# Reshaping a nanobody against a DUF2007 protein

The target is the DUF2007 domain-containing protein of Parachlamydia acanthamoebae.

Target sequence: MNNFVCIYRTFDIVQANLIKSHFENEDILCVLKSNDASGILPHLGFSQGGIEILIHEQHLEDGLKILQEITIKL

Starting nanobody (VHH), numbered sequentially along the chain: QVQLQESGGGLVQAGGSLRLSCKASGIDAEQLVFTWYRQAPGKERELVALIVDPGVTFTVDSVKGRFTISRDNVQNTVYLEMNNLKPEDTAVYYCNALHLETPEDYWGQGTQVTVSS

Predicted structure:
Amino acid sequence: MNNFVCIYRTFDIVQANLIKSHFENEDILCVLKSNDASGILPHLGFSQGGIEILIHEQHLEDGLKILQEITIKL
Amino acid sequence: QVQLQESGGGLVQAGGSLRLSCKASGIDAEQLVFTWYRQAPGKERELVALIVDPGVTFTVDSVKGRFTISRDNVQNTVYLEMNNLKPEDTAVYYCNALHLETPEDYWGQGTQVTVSS
């Protein structure tokens, strides 16, 4: 199963890259996905806007704890 | 003090539906990441579904297309809509909430779902 799961969303690209770097230091591939497609669907993607942070579902439980540790320090 | 209360479990025939609820008190649900887990007798607990916010959800492949997680921040409640239930879905279902600004997470007491053939 090649399922990547969104575990966090932010409008702050600096925060997104910091989180990505922490996951990759743990050998967890982390993908950033921007949902702001040129304003074509800004109102439809409003709740889904910004930068989604995705990891593979096999890492989901560990990843949520890692995310919590990162966000406490922010 | 934060508390999670699950409800909505029960006995249902295969192919049937149930909607589980997880009501949060003591904190706004919008500040939490919610996960539904389940544990069948003699098995390890497994993650079933996750909601980060109303538009950001995940369900595992074994229940994809059958289960839907959602959150109602006005009711301070997270739901797991379970359709086309199968005997292998029989388990105690637990609601977990993770707070992203503190080292705390919270668990409900669980609700039994039993699916008969």

All structures and binding outcomes here are computed predictions, untested by experiment.

## The binder's CDR3 and CDR1

The first variant is L98N, in CDR3. The starting design, our running best for now, cannot be placed reliably on the target, so its contacts are unknown. Per the model, L98N probably impairs recognition. The variant's placement is also uncertain, leaving no structural explanation.

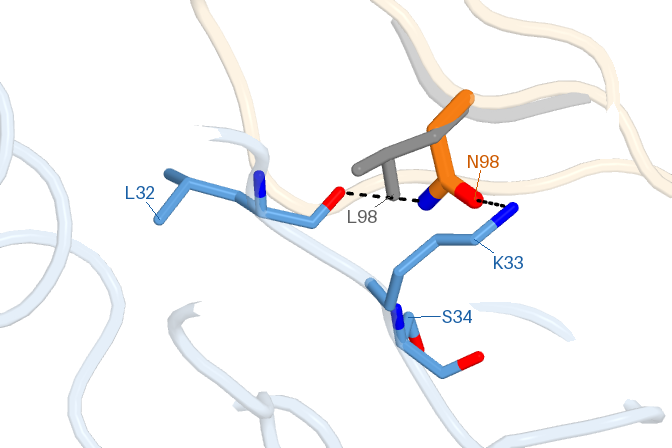
Binder L98N with target L32, K33 and S34; the old side chain is gray, the new one orange and target residues blue. Here and below, any dashes link polar atoms that lie close in one sampled model; some don't hold up in repeat predictions, and the text doesn't count them.

L98Q+E104D puts a longer amide at position 98 and shortens a CDR3 acid. Compared with the running best, it produces looser predicted binding. No dependable pose emerges, and neither substitution can be blamed alone.

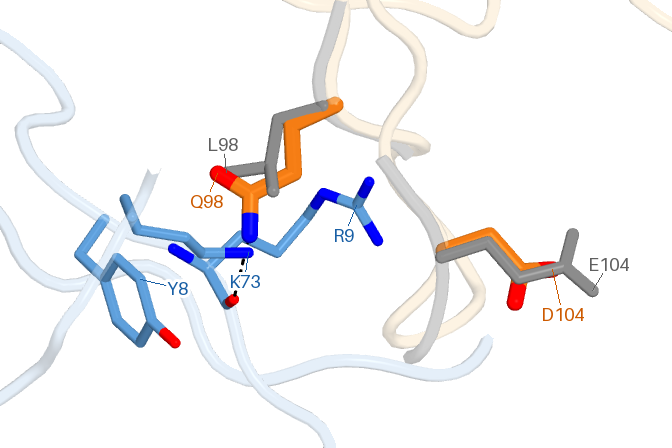
Binder L98Q+E104D with target Y8, R9 and K73.

L98T+T102V makes one CDR3 position more polar and another less so. The pair is predicted to be unfavorable, again without a reliable pose. Every polar replacement of L98 has lost, which suggests the leucine is useful, though only L98N isolates it.

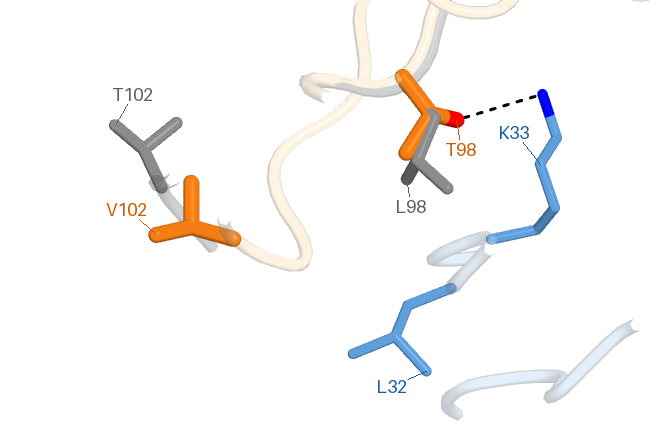
Binder L98T+T102V with target L32 and K33.

V33Y replaces a small CDR1 side chain with an aromatic ring. In the model, it probably weakens recognition. With placement still uncertain, contacts cannot say why.

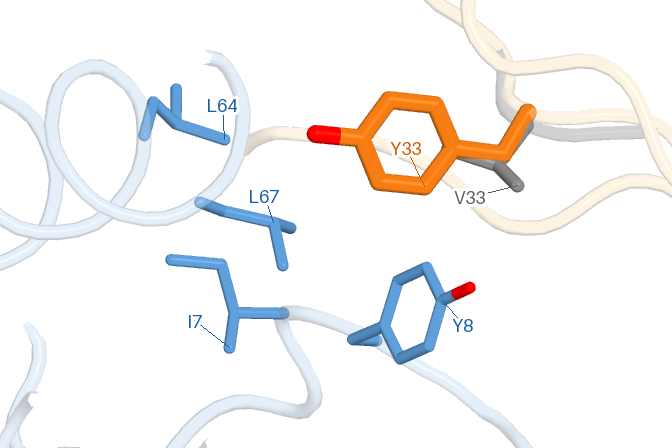
Binder V33Y with target I7, Y8, L64 and L67.

L100E swaps a CDR3 leucine for an acid. Binding is expected to be looser than for the running best. There is no trustworthy pose to interpret, and the starting design stays.

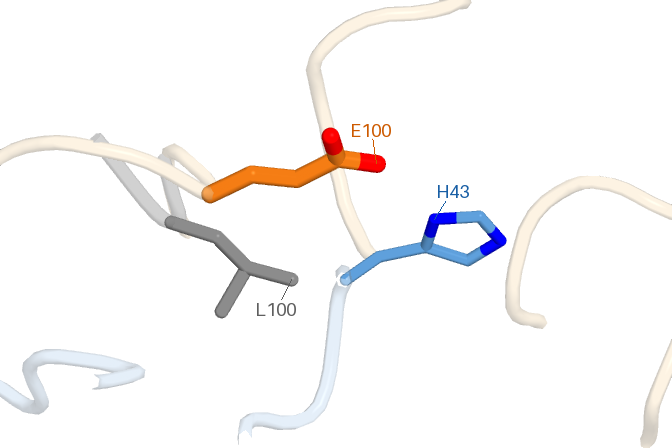
Binder L100E with target H43.

## CDR2 and its neighboring loops

L32F+F58Y enlarges a CDR1 leucine and adds a hydroxyl to a CDR2 ring. The prediction is favorable, and the pair joins the running best. The binder now has a defined pose, in which Y58 rests against target V5, E57 and L60 and hydrogen-bonds to E57, while F32 makes no consistent contact. Tyrosine plausibly suits this mixed patch by offering a ring to the hydrophobic residues and a hydroxyl to the acid. Still, F32 could help by shaping its loop, so the credit belongs to the pair.

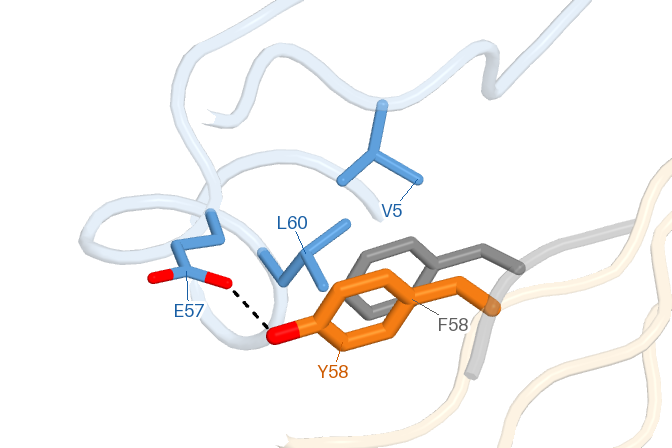
Binder F58Y with target V5, E57 and L60.

G55Q adds a side chain to a CDR2 glycine that has no lasting target contact. Per the model, it probably leaves recognition intact. The glutamine only grazes target R9, apparently adding little, and is not kept.

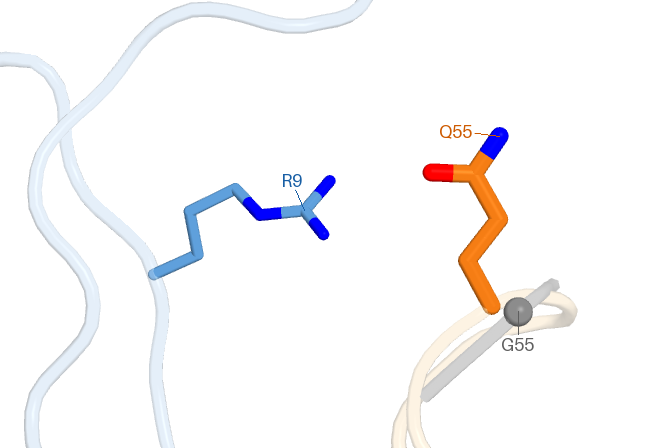
Binder G55Q with target R9.

T35S+D105N trims a CDR1 threonine that brushes target L64 and neutralizes a CDR3 aspartate that forms a salt bridge with target K65. Against the running best, it produces far looser predicted binding, and the defined pose is lost. The missing charge, the missing methyl group or both could be responsible.

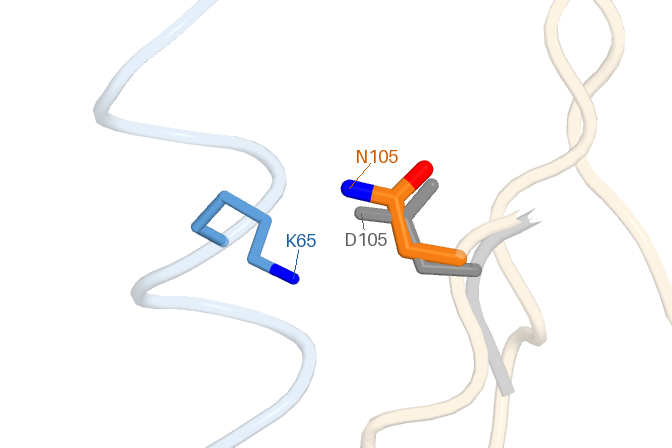
Binder D105N with target K65.

## CDR3 along the target's C-terminal helix

L98G removes a side chain that lies against target L64 and Q68. The prediction is strongly unfavorable, with no reliable pose. Glycine gives up packing and adds flexibility. Together with the earlier polar replacements, this suggests that position 98 needs hydrophobic bulk.

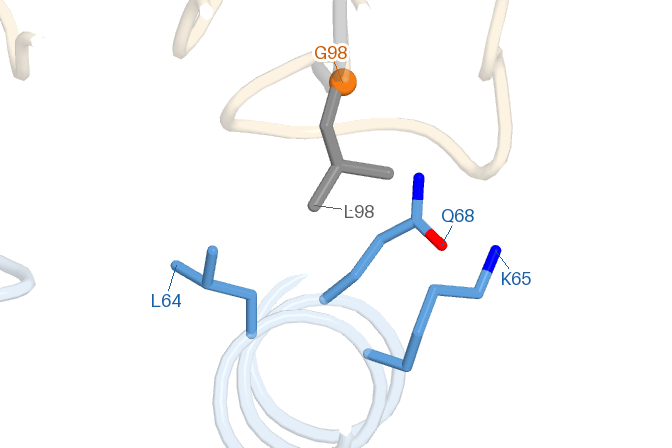
Binder L98G with target L64, K65 and Q68.

L100V shortens a leucine that contacts target Y8, L67 and Q68 and makes a backbone hydrogen bond to T71. Per the model, it probably enhances recognition, and it is carried forward. The pose shifts: V100 makes a backbone hydrogen bond to target Y8 and nestles against Y8, Q15, I19 and T71. Binder V33 now meets target Y8, binder L47 meets target E61 and L64, and binder D61 no longer sits near the like-charged target E57. In exchange, binder L98 leaves target L64 and binder H99 loses a backbone hydrogen bond to target Q68. A compact side chain that stays hydrophobic, unlike the earlier glutamate, may let the whole binder seat better.

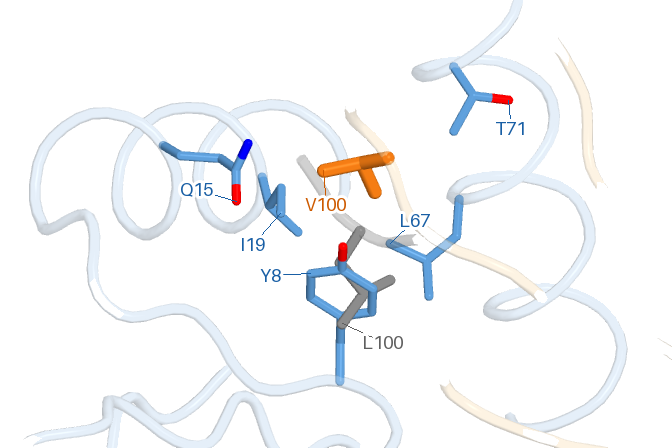
Binder L100V with target Y8, Q15, I19, L67 and T71.

D105F replaces an aspartate that, in the shifted pose, touches and hydrogen-bonds to target Q68. Compared with the running best, it produces much tighter predicted binding and is kept. The ring spreads across target Q68, T71 and I72, whose nonpolar surfaces likely suit it better than a charge. Binder Y37 now hydrogen-bonds to target Q68, and binder T35 and V52 gain packing with target L64 and R9, respectively. Binder D53 and V100 lose packing with target R9 and Q15, respectively, while binder E101 is no longer near the like-charged target D12.

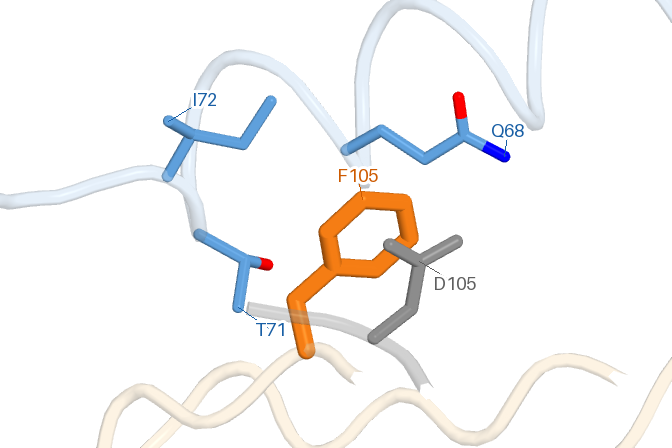
Binder D105F with target Q68, T71 and I72.

## The turns of CDR2 and CDR3

G55Q returns on the new running best, where the glycine still has no lasting target contact. The prediction is strongly unfavorable. Q55 finds no steady partner, and binder T35 loses its packing with target L64, which hardly explains so large a drop. A substitution that is neutral in one background can be costly in another.

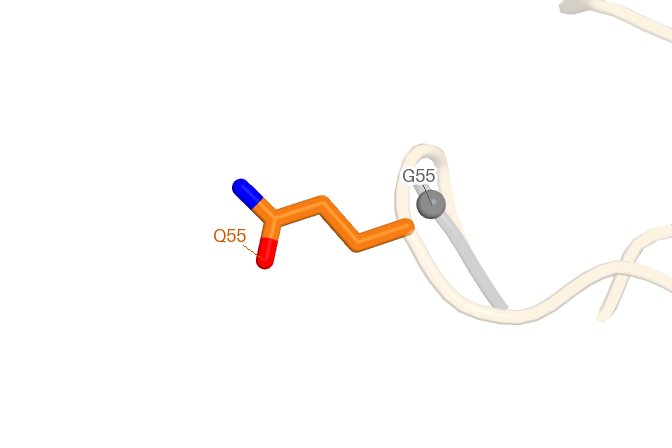
Binder G55Q, with no target residue near enough to draw.

G55Q+P103R also replaces a CDR3 proline that sits against target T71 and K73. Per the model, the pair probably impairs recognition severely. R103 hydrogen-bonds to the backbone of target K73 and contacts L74, while binder T35 again loses target L64. Since G55Q alone is already costly, the arginine's own effect is unclear.

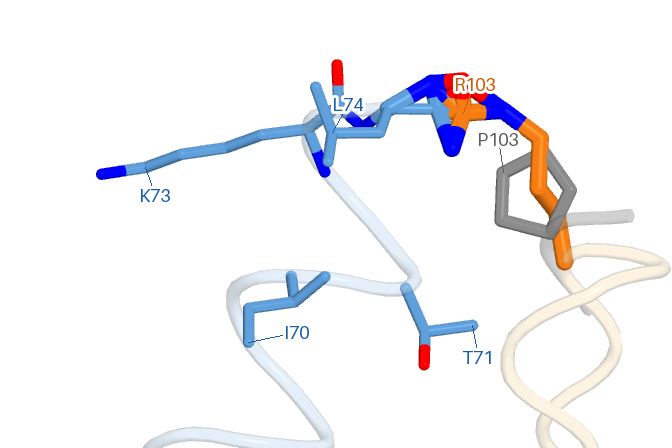
Binder P103R with target I70, T71, K73 and L74.

H99F changes a CDR3 histidine that only skims target Y8 and T71. Predicted binding is about equivalent to that of the running best, so histidine stays. The phenylalanine skims the same residues, and packing against target T71 passes from binder F105 to L98. Either ring probably contributes little directly.

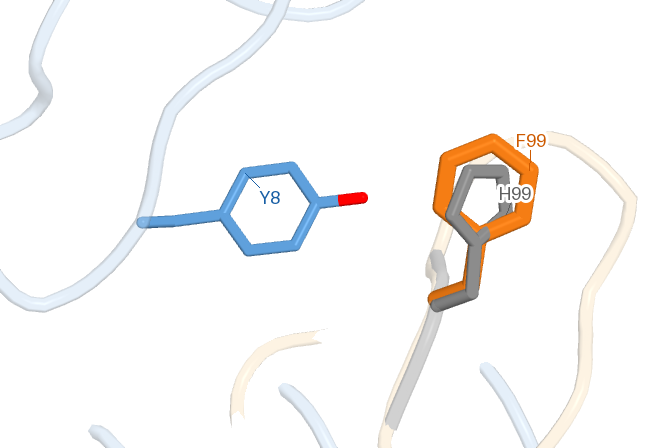
Binder H99F with target Y8.

T102R puts a long, positive side chain in place of a CDR3 threonine with no consistent target contact. It is computed to be strongly unfavorable. R102 just reaches target T71, but contacts change elsewhere. Binder N96, L98 and H99 gain interactions with target Q68, T71 and Y8, respectively, while binder T35, Y37 and V52 lose theirs with target L64, Q68 and R9. The arginine may act indirectly, by disturbing how the binder sits.

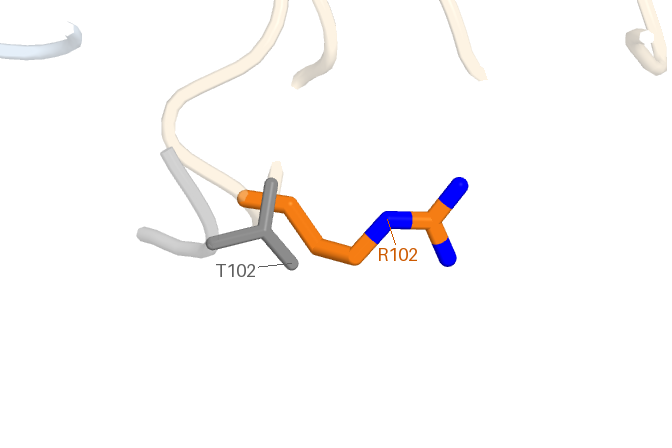
Binder T102R, with no target residue near enough to draw.

E101G removes a CDR3 glutamate that hydrogen-bonds to target Y8 and T10 and lies against Y8 and Q15. In the model, recognition probably suffers greatly. Glycine retains only glancing contact with Y8 and Q15, and binder T35 and V52 lose their packing with target L64 and R9. The lost hydrogen bonds and a floppier loop are likely causes.

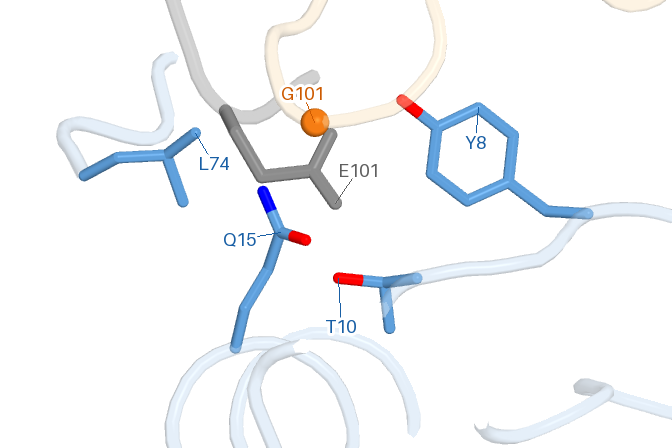
Binder E101G with target Y8, T10, Q15 and L74.

P103N exchanges the proline resting on target T71 and K73 for a small amide. Compared with the running best, it produces far looser predicted binding, and the binder can no longer be placed reliably. Proline restricts the backbone, so it may hold CDR3 in shape as well as supply packing.

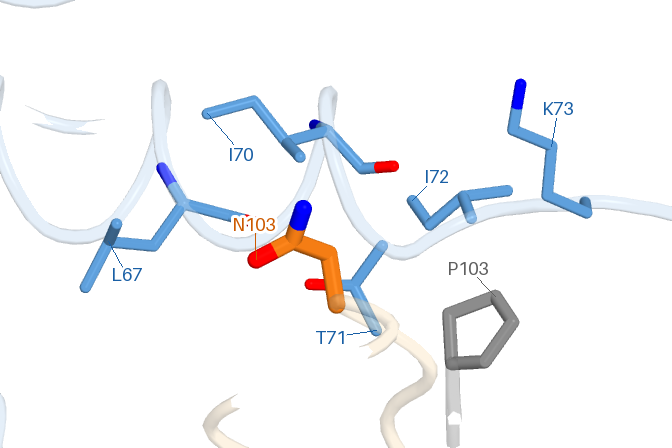
Binder P103N with target L67, I70, T71, I72 and K73.

## The whole interface

The best design overall is L32F+F58Y+L100V+D105F. It has a confidently modelled interface and is predicted to bind far better than the start.

Final sequence: QVQLQESGGGLVQAGGSLRLSCKASGIDAEQFVFTWYRQAPGKERELVALIVDPGVTYTVDSVKGRFTISRDNVQNTVYLEMNNLKPEDTAVYYCNALHVETPEFYWGQGTQVTVSS

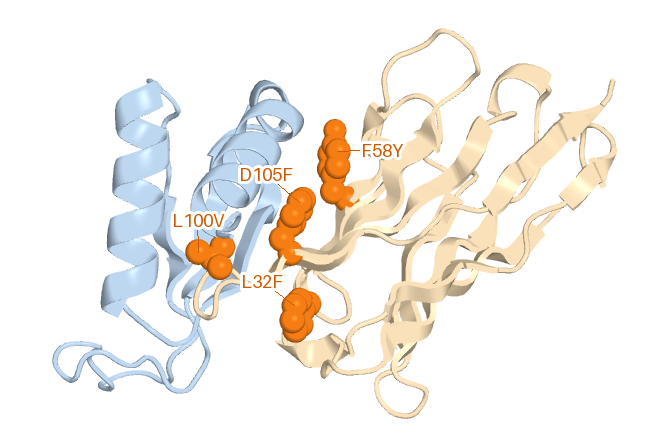
The final complex, with the target pale blue, the binder pale orange and side chains that differ from the start as orange spheres.

The predictions favor a binder that covers both the target's V5–T10 strand and its C-terminal helix. In CDR3, they favor leucine at 98 against target Y8, L67 and Q68, a compact valine at 100 against target Y8 and I19, and an aromatic ring at 105 over target Q68, T71 and I72. Between these, they favor glutamate at 101 for hydrogen bonds to target Y8 and T10, and proline at 103 against target T71 and K73.

In CDR2, they favor tyrosine at 58 on the target's V5, E57 and L60 patch, though it was tested only alongside F32. Binder V33, T35, L47, L50, V52 and V56 extend the modelled packing, binder Y37 hydrogen-bonds to target Q68, and binder D53 forms a salt bridge with target R9. Most of these supporting positions were never varied.

The predictions argue against polar residues or glycine at 98, an acid at 100, glycine at 101, arginine at 102 and asparagine at 103. They also disfavor tyrosine at 33 in the starting design and glutamine at 55 in the final one. Positions 55 and 102 deserve care even though they make no steady contact with the target.